Mutating a nanobody against an antirestriction protein

The target is an antirestriction protein from Hyphomonadaceae: MSTDIITARLIPLSEREGFLPKHAGGTFIRYEMLTYALMDNACESYGGGLWRFYELSNGGFFMAPDIEETLDLVWPDNFFEGSMSAEAAGIGISLMAQSQMAFIADSQRFSESFHKLRDYALDHTEAGVIFRFID

The starting nanobody, numbered sequentially along its chain: QVQLVESGGGLVQAGGSLRLSCAASGYTNFDYPAGWFRQAPGKEREGVAAMLSKTGRILYADSVKGRFTISRDKGKNTVYLQMDSLKPEDTATYYCAAVQRDEPTTLKFQWGQGTQVTVSS

In silico complex, binder last:
């Protein structure tokens, strides 16, 4: 019996320049602008900084702040207020960004990446808080 | 309500330079991501350069790296695009854009009206 475990690989610095063009295509600048704006909107204490990029074994991807502390997120449209790791916040923000990009830019590309990332997030240790955040 | 106004476009020979300006009227804060996009006739609008956050992280499209420079003047709420070594392929309408909070809590790309850049060979 093969397993269908979806794994995430942290993208090394040598591969970062090509990463978002690969996954977001010609819309990669718009995607990155949206992702950072969503994070800034969700987390009042977020002050910027470096992000980690992750590629999933099923072809999905996400980005997460390179922060060790838990983050407090608020999203009033979803009636959400809660705390999660920076990785979980990154997954949630990436799901929101990919959902919006599917609507406003490249529907097929971002619908596919959204579903692949959602499949990974379902088995994440913080899945409950992630899915409450994006709901 | 934020309005973005571009200026500095025009006609220039290949190899020449132009500097575009994007001024925010009202009280916009360029702490959210802001950048430059362009659209040639019959093509989709594409990102050219962006300043992403409070840290000043900057992105460029591969086609403009080393030729274009984005910058901002914090005191004037103005974002600039210095365009050097211009090519006919750079001919397009250039738009300033910023991500802004839209009530009741959505985020939205706010676009300027655009400024034409034409590069003759």
């Amino acid at each position: 019996m093969s397993t269908d475990i979806i794994t995430a690989r942290l993208i090394p610095l040598s591969e970062r320049e090509g990463f978002l063009p690969k996954h977001a295509g010609g819309t990669f600048i718009r995607y990155e602008m949206l992702t950072y704006a969503l994070m800034d909107n969700a987390c009042e204490s977020y002050g910027g900084g470096l992000w980690r990029f992750y590629e999933l074994s099923n072809g999905g991807f996400f980005m997460a702040p390179d922060i060790e502390e838990t983050l407090d997120l608020v999203w009033p449209d979803n009636f959400f207020e809660g705390s999660m790791s920076a990785e979980a916040a990154g997954i949630g923000i990436s799901l929101m960004a990919q959902s919006q990009m599917a609507f406003i830019a490249d529907s097929q590309r971002f619908s596919e990446s959204f579903h692949k990332l959602r499949d990974y997030a379902l088995d994440h240790t913080e899945a409950g808080v992630i899915f409450r955040f994006i709901d | 309500q934020v309005q973005l106004v571009e200026s500095g476009g025009g006609l220039v020979q290949a190899g020449g330079s132009l500097r575009l300006s994007c001024a925010a009227s009202g009280y916009t804060n360029f702490d959210y991501p802001a950048g430059w996009f362009r659209q040639a006739p019959g093509k989709e609008r594409e990102g050219v350069a962006a300043m992403l956050s409070k840290t000043g992280r900057i992105l460029y499209a591969d086609s403009v790296k080393g030729r274009f420079t984005i910058s901002r003047d914090k005191g004037k709420n103005t974002v600039y695009l210095q365009m050097d070594s211009l090519k006919p392929e750079d001919t397009a309408t250039y738009y300033c854009a910023a991500v802004q909070r839209d009530e009741p809590t959505t985020l939205k790309f706010q676009w300027g009206q655009g400024t034409q850049v034409t590069v003759s060979s």

Nothing here is measured in an assay; every structure and every effect on binding is a model's prediction.

1. The first mutant changes the binder from A to D at position 34, A to T at position 50 and R to H at position 57. A34 grazes target M33 and A50 rests against it, while R57 forms a salt bridge with target E32, leans on Y36 and sits near R16. For this variant, predicted binding deteriorates sharply. T50 reaches target I29 and M33, but H57 only brushes E32. Losing the salt bridge may be costly, as may placing charged D34 beside the hydrophobic target M33. The starting design remains the running best.

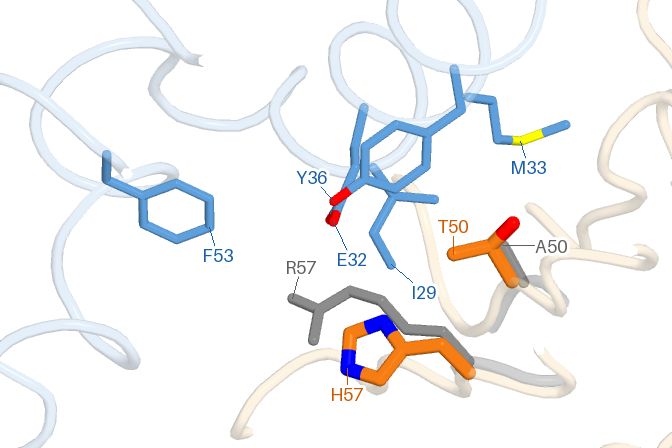
R to H at position 57 and A to T at position 50 near target I29, E32, M33 and Y36, with old side chains gray, new ones orange and target residues blue. Here and below, any dashes link polar atoms that lie close in one sampled model; the text follows the consensus of the predictions, so the two can differ.

2. This mutant combines P to G at position 33, K to L at position 54 and T to G at position 105. Binder P33 touches target M33 and A37, K54 pairs with target D40 and hydrogen-bonds to the Y46 backbone, and T105 meets target P76 and D77. Once these mutations are in the sequence, affinity is expected to be lower, so they are dropped. The glycines make little contact, while L54 lies against target D40 and makes a backbone hydrogen bond with G49. Lost packing and the lost charge pair are both plausible causes.

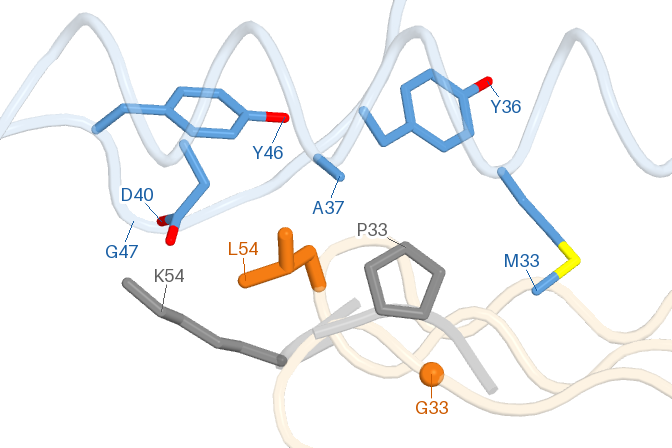
K to L at position 54 and P to G at position 33, with target M33, A37, D40 and Y46.

3. Now T to G at position 105 comes alone, removing a CDR3 side chain that touches target P76 and hydrogen-bonds to D77. With this mutation, computed affinity will probably stay put, and the running best keeps T105. The glycine backbone bonds to D77, perhaps standing in for the threonine. This points to position 33 or 54 as the likelier source of the previous loss.

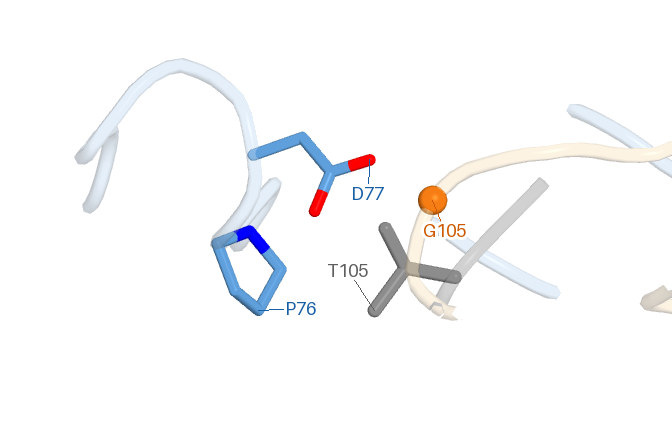
T to G at position 105, with target P76 and D77.

4. The next mutant has R to Q at position 57 and F to V at position 109. Binder R57 engages target E32 and Y36, and F109 nestles among target R30, M33, L34 and I104. For this variant, modelled binding deteriorates severely, and neither mutation is kept. The binder cannot be placed reliably, so there are no new contacts to read. Removing a salt bridge and a large aromatic ring together may leave too little to anchor it.

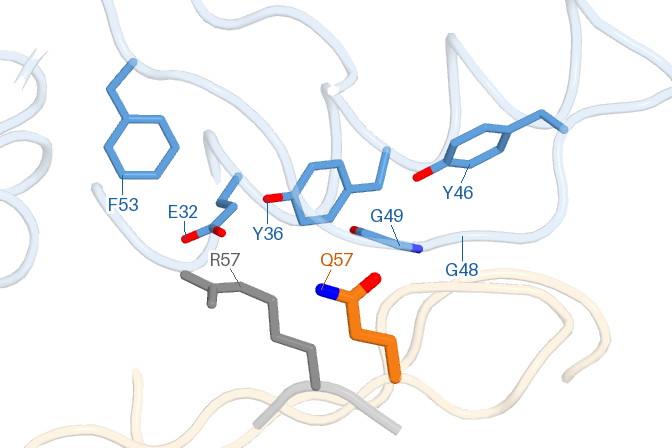
R to Q at position 57, with target E32 and Y36.

5. The mutation L to I at position 52 reshapes a CDR2 residue lying across target E32, M33 and Y36. Once it is in the sequence, affinity is predicted to be higher, making this the running best. I52 keeps target M33 and Y36 but leaves E32. Isoleucine branches closer to the backbone and may fit this hydrophobic patch more neatly, though no added contact explains the gain.

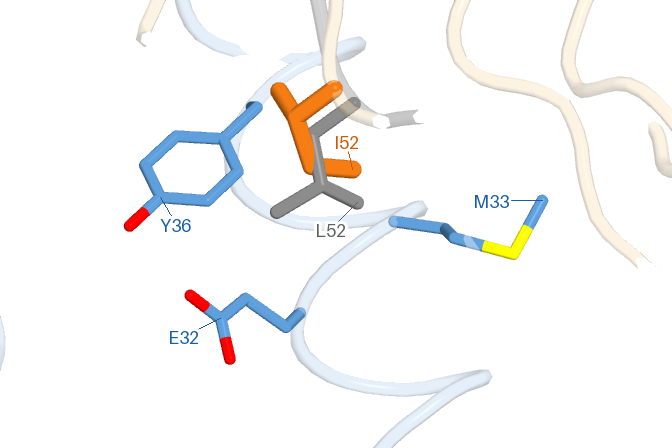
L to I at position 52, with target E32, M33 and Y36.

6. This mutant carries P to G at position 33, K to L at position 54 and L to I at position 107. Binder P33 sits on target M33 and A37, K54 holds D40 and the Y46 backbone, and L107 touches A37, L38 and N41. With these mutations, predicted affinity decreases, so the running best stands. I107 adds target L34 and binder R57 gains a hydrogen bond to Y36, but G33 only skims M33 and L54 cannot pair with the charge on D40. The two mutations shared with mutant 2 are again suspects.

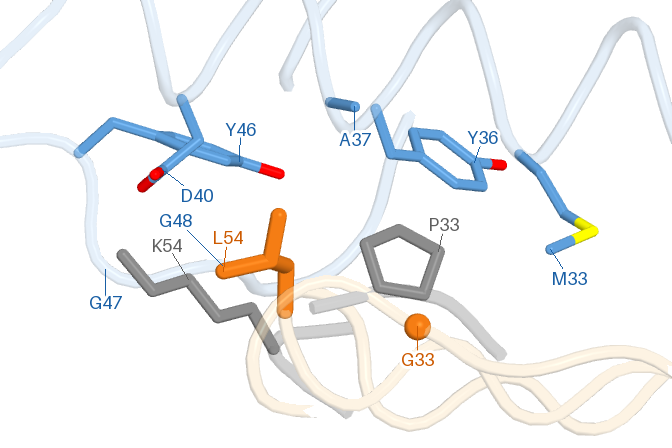
K to L at position 54 and P to G at position 33, near target M33, Y36, A37 and D40.

7. Here K to L at position 54 joins R to M at position 101. Binder K54 bonds to target D40 and Y46, and R101 hydrogen-bonds to target N41. For this variant, computed binding deteriorates greatly, and both are discarded. L54 touches target D40 and bonds to G49 through its backbone. M101 lies against target N41 and W75, while binder L107 shifts from N41 to L34. Hydrophobic contact seems a poor substitute for polar bonds around D40 and N41, although each mutation's share is unknown.

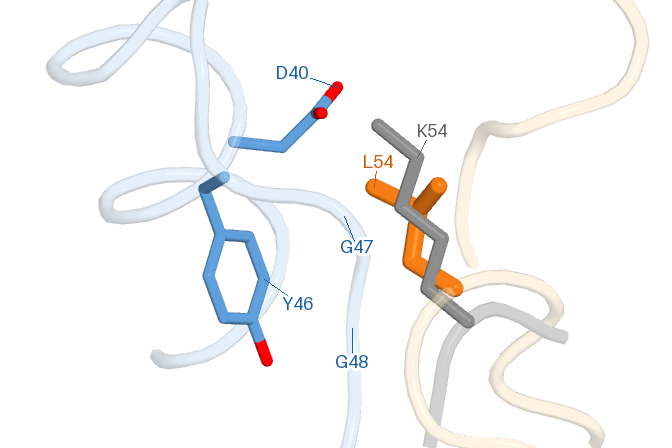
K to L at position 54, with target D40, Y46, G47 and G48.

8. The mutation K to R at position 54 replaces the lysine that reaches target D40 and the Y46 backbone with another positive residue. Once it is in the sequence, affinity is expected to be about unchanged, and K54 stays. R54 preserves both bonds and adds contact with target Y46 and G49, while binder I52 loses M33. The shared charge probably lets either residue do the same job.

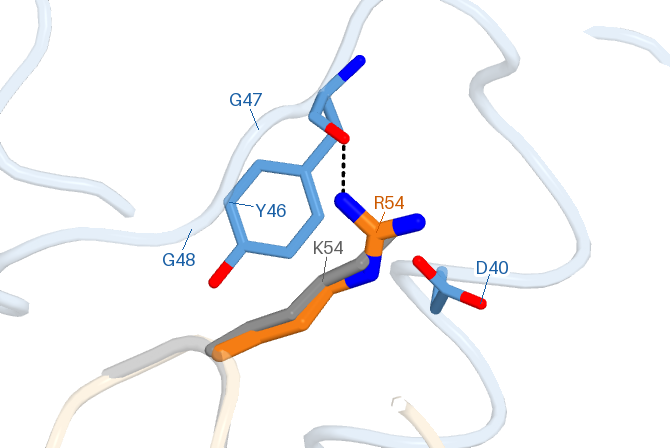
K to R at position 54, with target D40 and Y46.

9. Next come A to Q at position 50, T to N at position 106 and L to P at position 107. Binder A50 abuts target M33, T106 grazes D77, and L107 covers A37, L38 and N41. With these mutations, modelled affinity decreases steeply, and none is carried forward. No trustworthy arrangement of the complex emerges. Glutamine may crowd a space suited to alanine, and proline may distort CDR3, but both ideas are conjecture.

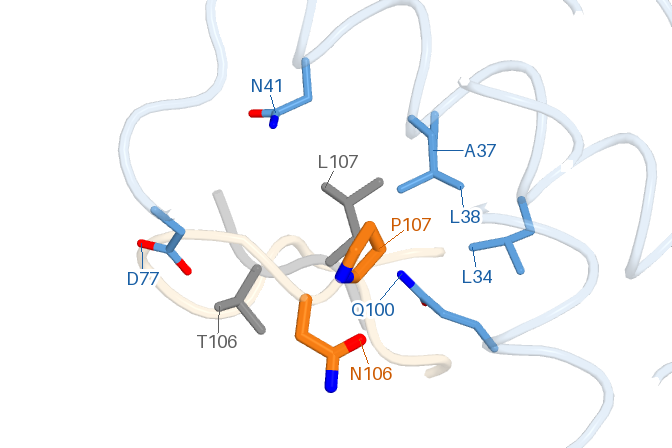
L to P at position 107 and T to N at position 106, with target A37, L38, N41 and D77.

10. This mutant pairs D to I at position 31 with T to H at position 105. Binder D31 has no lasting contact, while T105 touches target P76 and hydrogen-bonds to D77. For this variant, predicted binding improves, and both mutations enter the running best. H105 rests on D77 and bonds to it, and I31 stays out of contact. CDR2 also shifts: binder S53 gains target Y36 and the G48 backbone as K54 releases D40 and Y46. Histidine may fit better, or shedding a negative charge may help against an acidic target; the two cannot be separated.

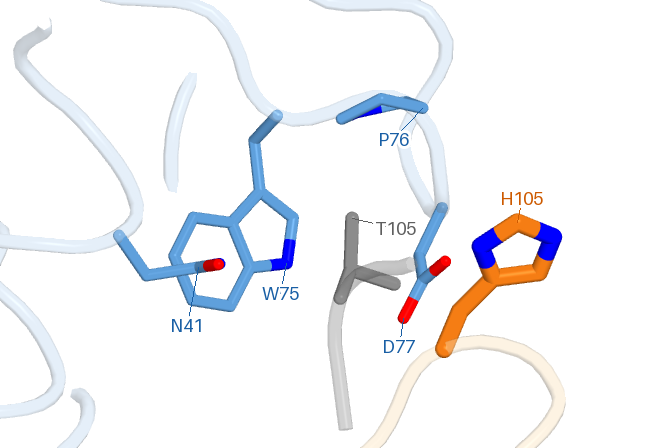
T to H at position 105, with target W75, P76 and D77.

11. The mutation F to L at position 109 replaces the ring lodged among target R30, M33, L34 and I104. Once it is in the sequence, computed affinity is lower, so F109 is retained. L109 reaches only R30. Binder V99 also loses target M33, and R101 trades N41 for a salt bridge with D40. Leucine is probably too small to span the surface that phenylalanine covers.

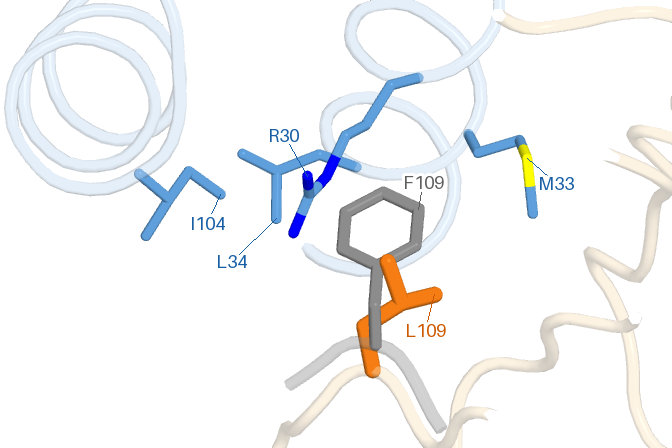
F to L at position 109, with target R30, M33, L34 and I104.

12. The mutation L to I at position 59 alters a CDR2 residue beside target I29 and E32. With this swap, affinity is predicted to stay roughly put, and the running best keeps L59. I59 touches the same residues, although binder S53 and T55 lose their hydrogen bonds to the target G48 backbone. Either shape seems acceptable at this size.

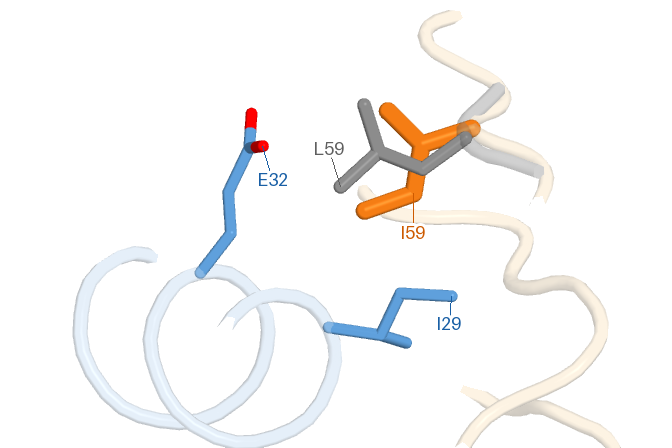
L to I at position 59, with target I29 and E32.

13. This mutant has T to A at position 28, P to G at position 33 and V to L at position 99. Binder T28 makes no stable contact, P33 touches target M33, Y36 and A37, and V99 touches M33 and A37. For this variant, modelled binding improves, and it becomes the running best. A28 stays clear, G33 just grazes M33, and L99 keeps valine's partners. Binder Y32 now settles on target A37 and D40 and hydrogen-bonds to N41, while some packing elsewhere is lost. The longer leucine may fill room left by proline, but no mutation is isolated. Since G33 is tolerated here, suspicion for mutants 2 and 6 leans toward L54.

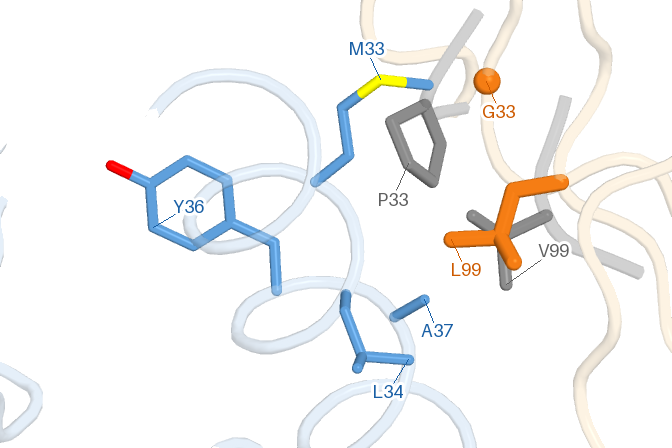
V to L at position 99 and P to G at position 33, with target M33, Y36 and A37.

14. Here R to E at position 101 accompanies T to S at position 106. Binder R101 hydrogen-bonds to target N41, and T106 has no consistent partner. Once both are in the sequence, affinity is expected to be lower, leaving the running best unchanged. E101 still bonds to N41 and S106 stays free, but binder E46 and G47 lose target G26, and K54 stops leaning on D40. The charge reversal is the likelier cause, as glutamate may be repelled by target D40 and D77.

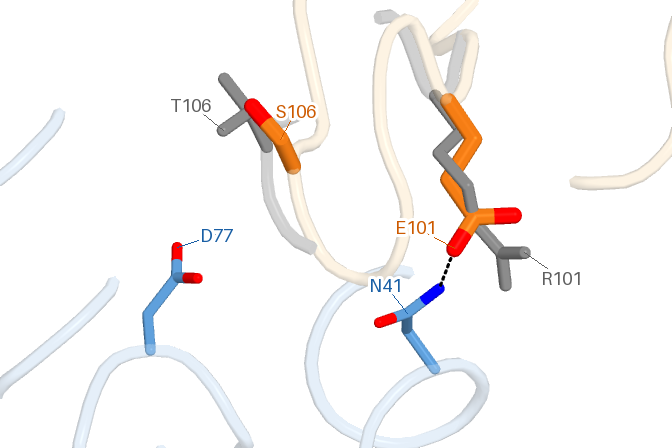
R to E at position 101 and T to S at position 106, with target N41 and D77.

15. The mutation L to F at position 59 enlarges a residue that now touches only target E32. With this mutation, predicted affinity decreases sharply, and L59 stays. F59 spreads over target I29, E32, M33 and Y36, but binder Y32 loses D40, and framework E46 and G47 lose target G26. The ring probably wedges the binder out of position, so more local contact need not mean a better interface.

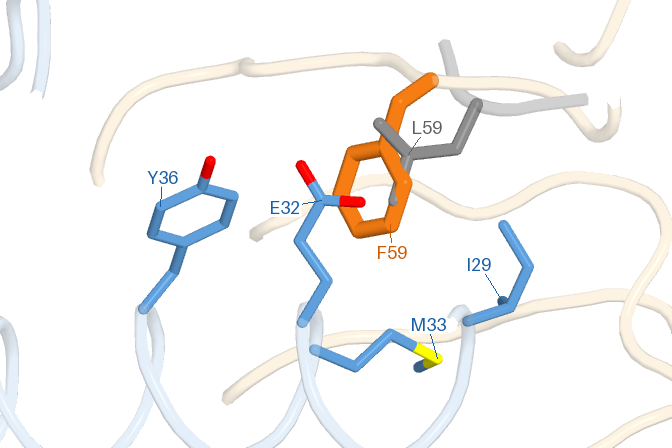
L to F at position 59, with target I29, E32, M33 and Y36.

The overall best is mutant 13, which carries A28, I31, G33, I52, L99 and H105. Its interface is modelled with confidence, and it is predicted to bind far better than the start.

Its sequence: QVQLVESGGGLVQAGGSLRLSCAASGYANFIYGAGWFRQAPGKEREGVAAMISKTGRILYADSVKGRFTISRDKGKNTVYLQMDSLKPEDTATYYCAALQRDEPHTLKFQWGQGTQVTVSS

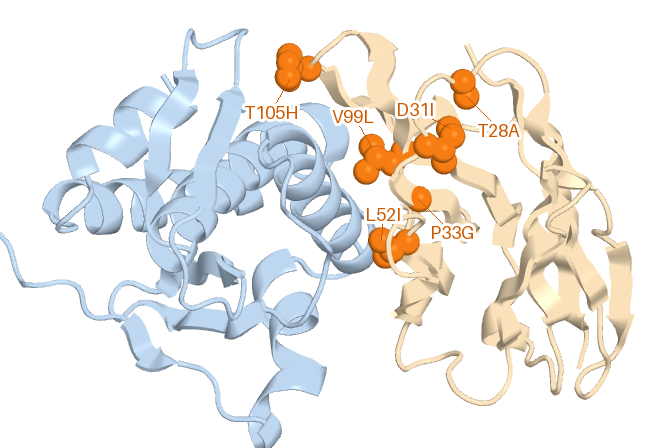
The whole final complex, with the target pale blue, the binder pale orange and side chains that differ from the start as orange spheres.

The predictions favor a binder that covers the target helix around M33 and A37 with closely fitted hydrophobic side chains. The clearest evidence is for isoleucine at binder position 52, phenylalanine at 109, and leucine or isoleucine at 59. Y32, a small A50, L99 and L107 complete that surface. G33, L99 and H105, which sits by target P76, are favored only as parts of combinations, as are A28 and I31 outside the interface.

Around this core, the predictions favor positive side chains: R57 facing target E32, lysine or arginine at 54 facing D40, and R101 by N41, though these charges are only ever removed alongside other mutations. They argue against shrinking position 109, putting a bulky ring at 59, combining glutamine at 50 with asparagine at 106 and proline at 107, and replacing the positive rim with neutral or acidic residues.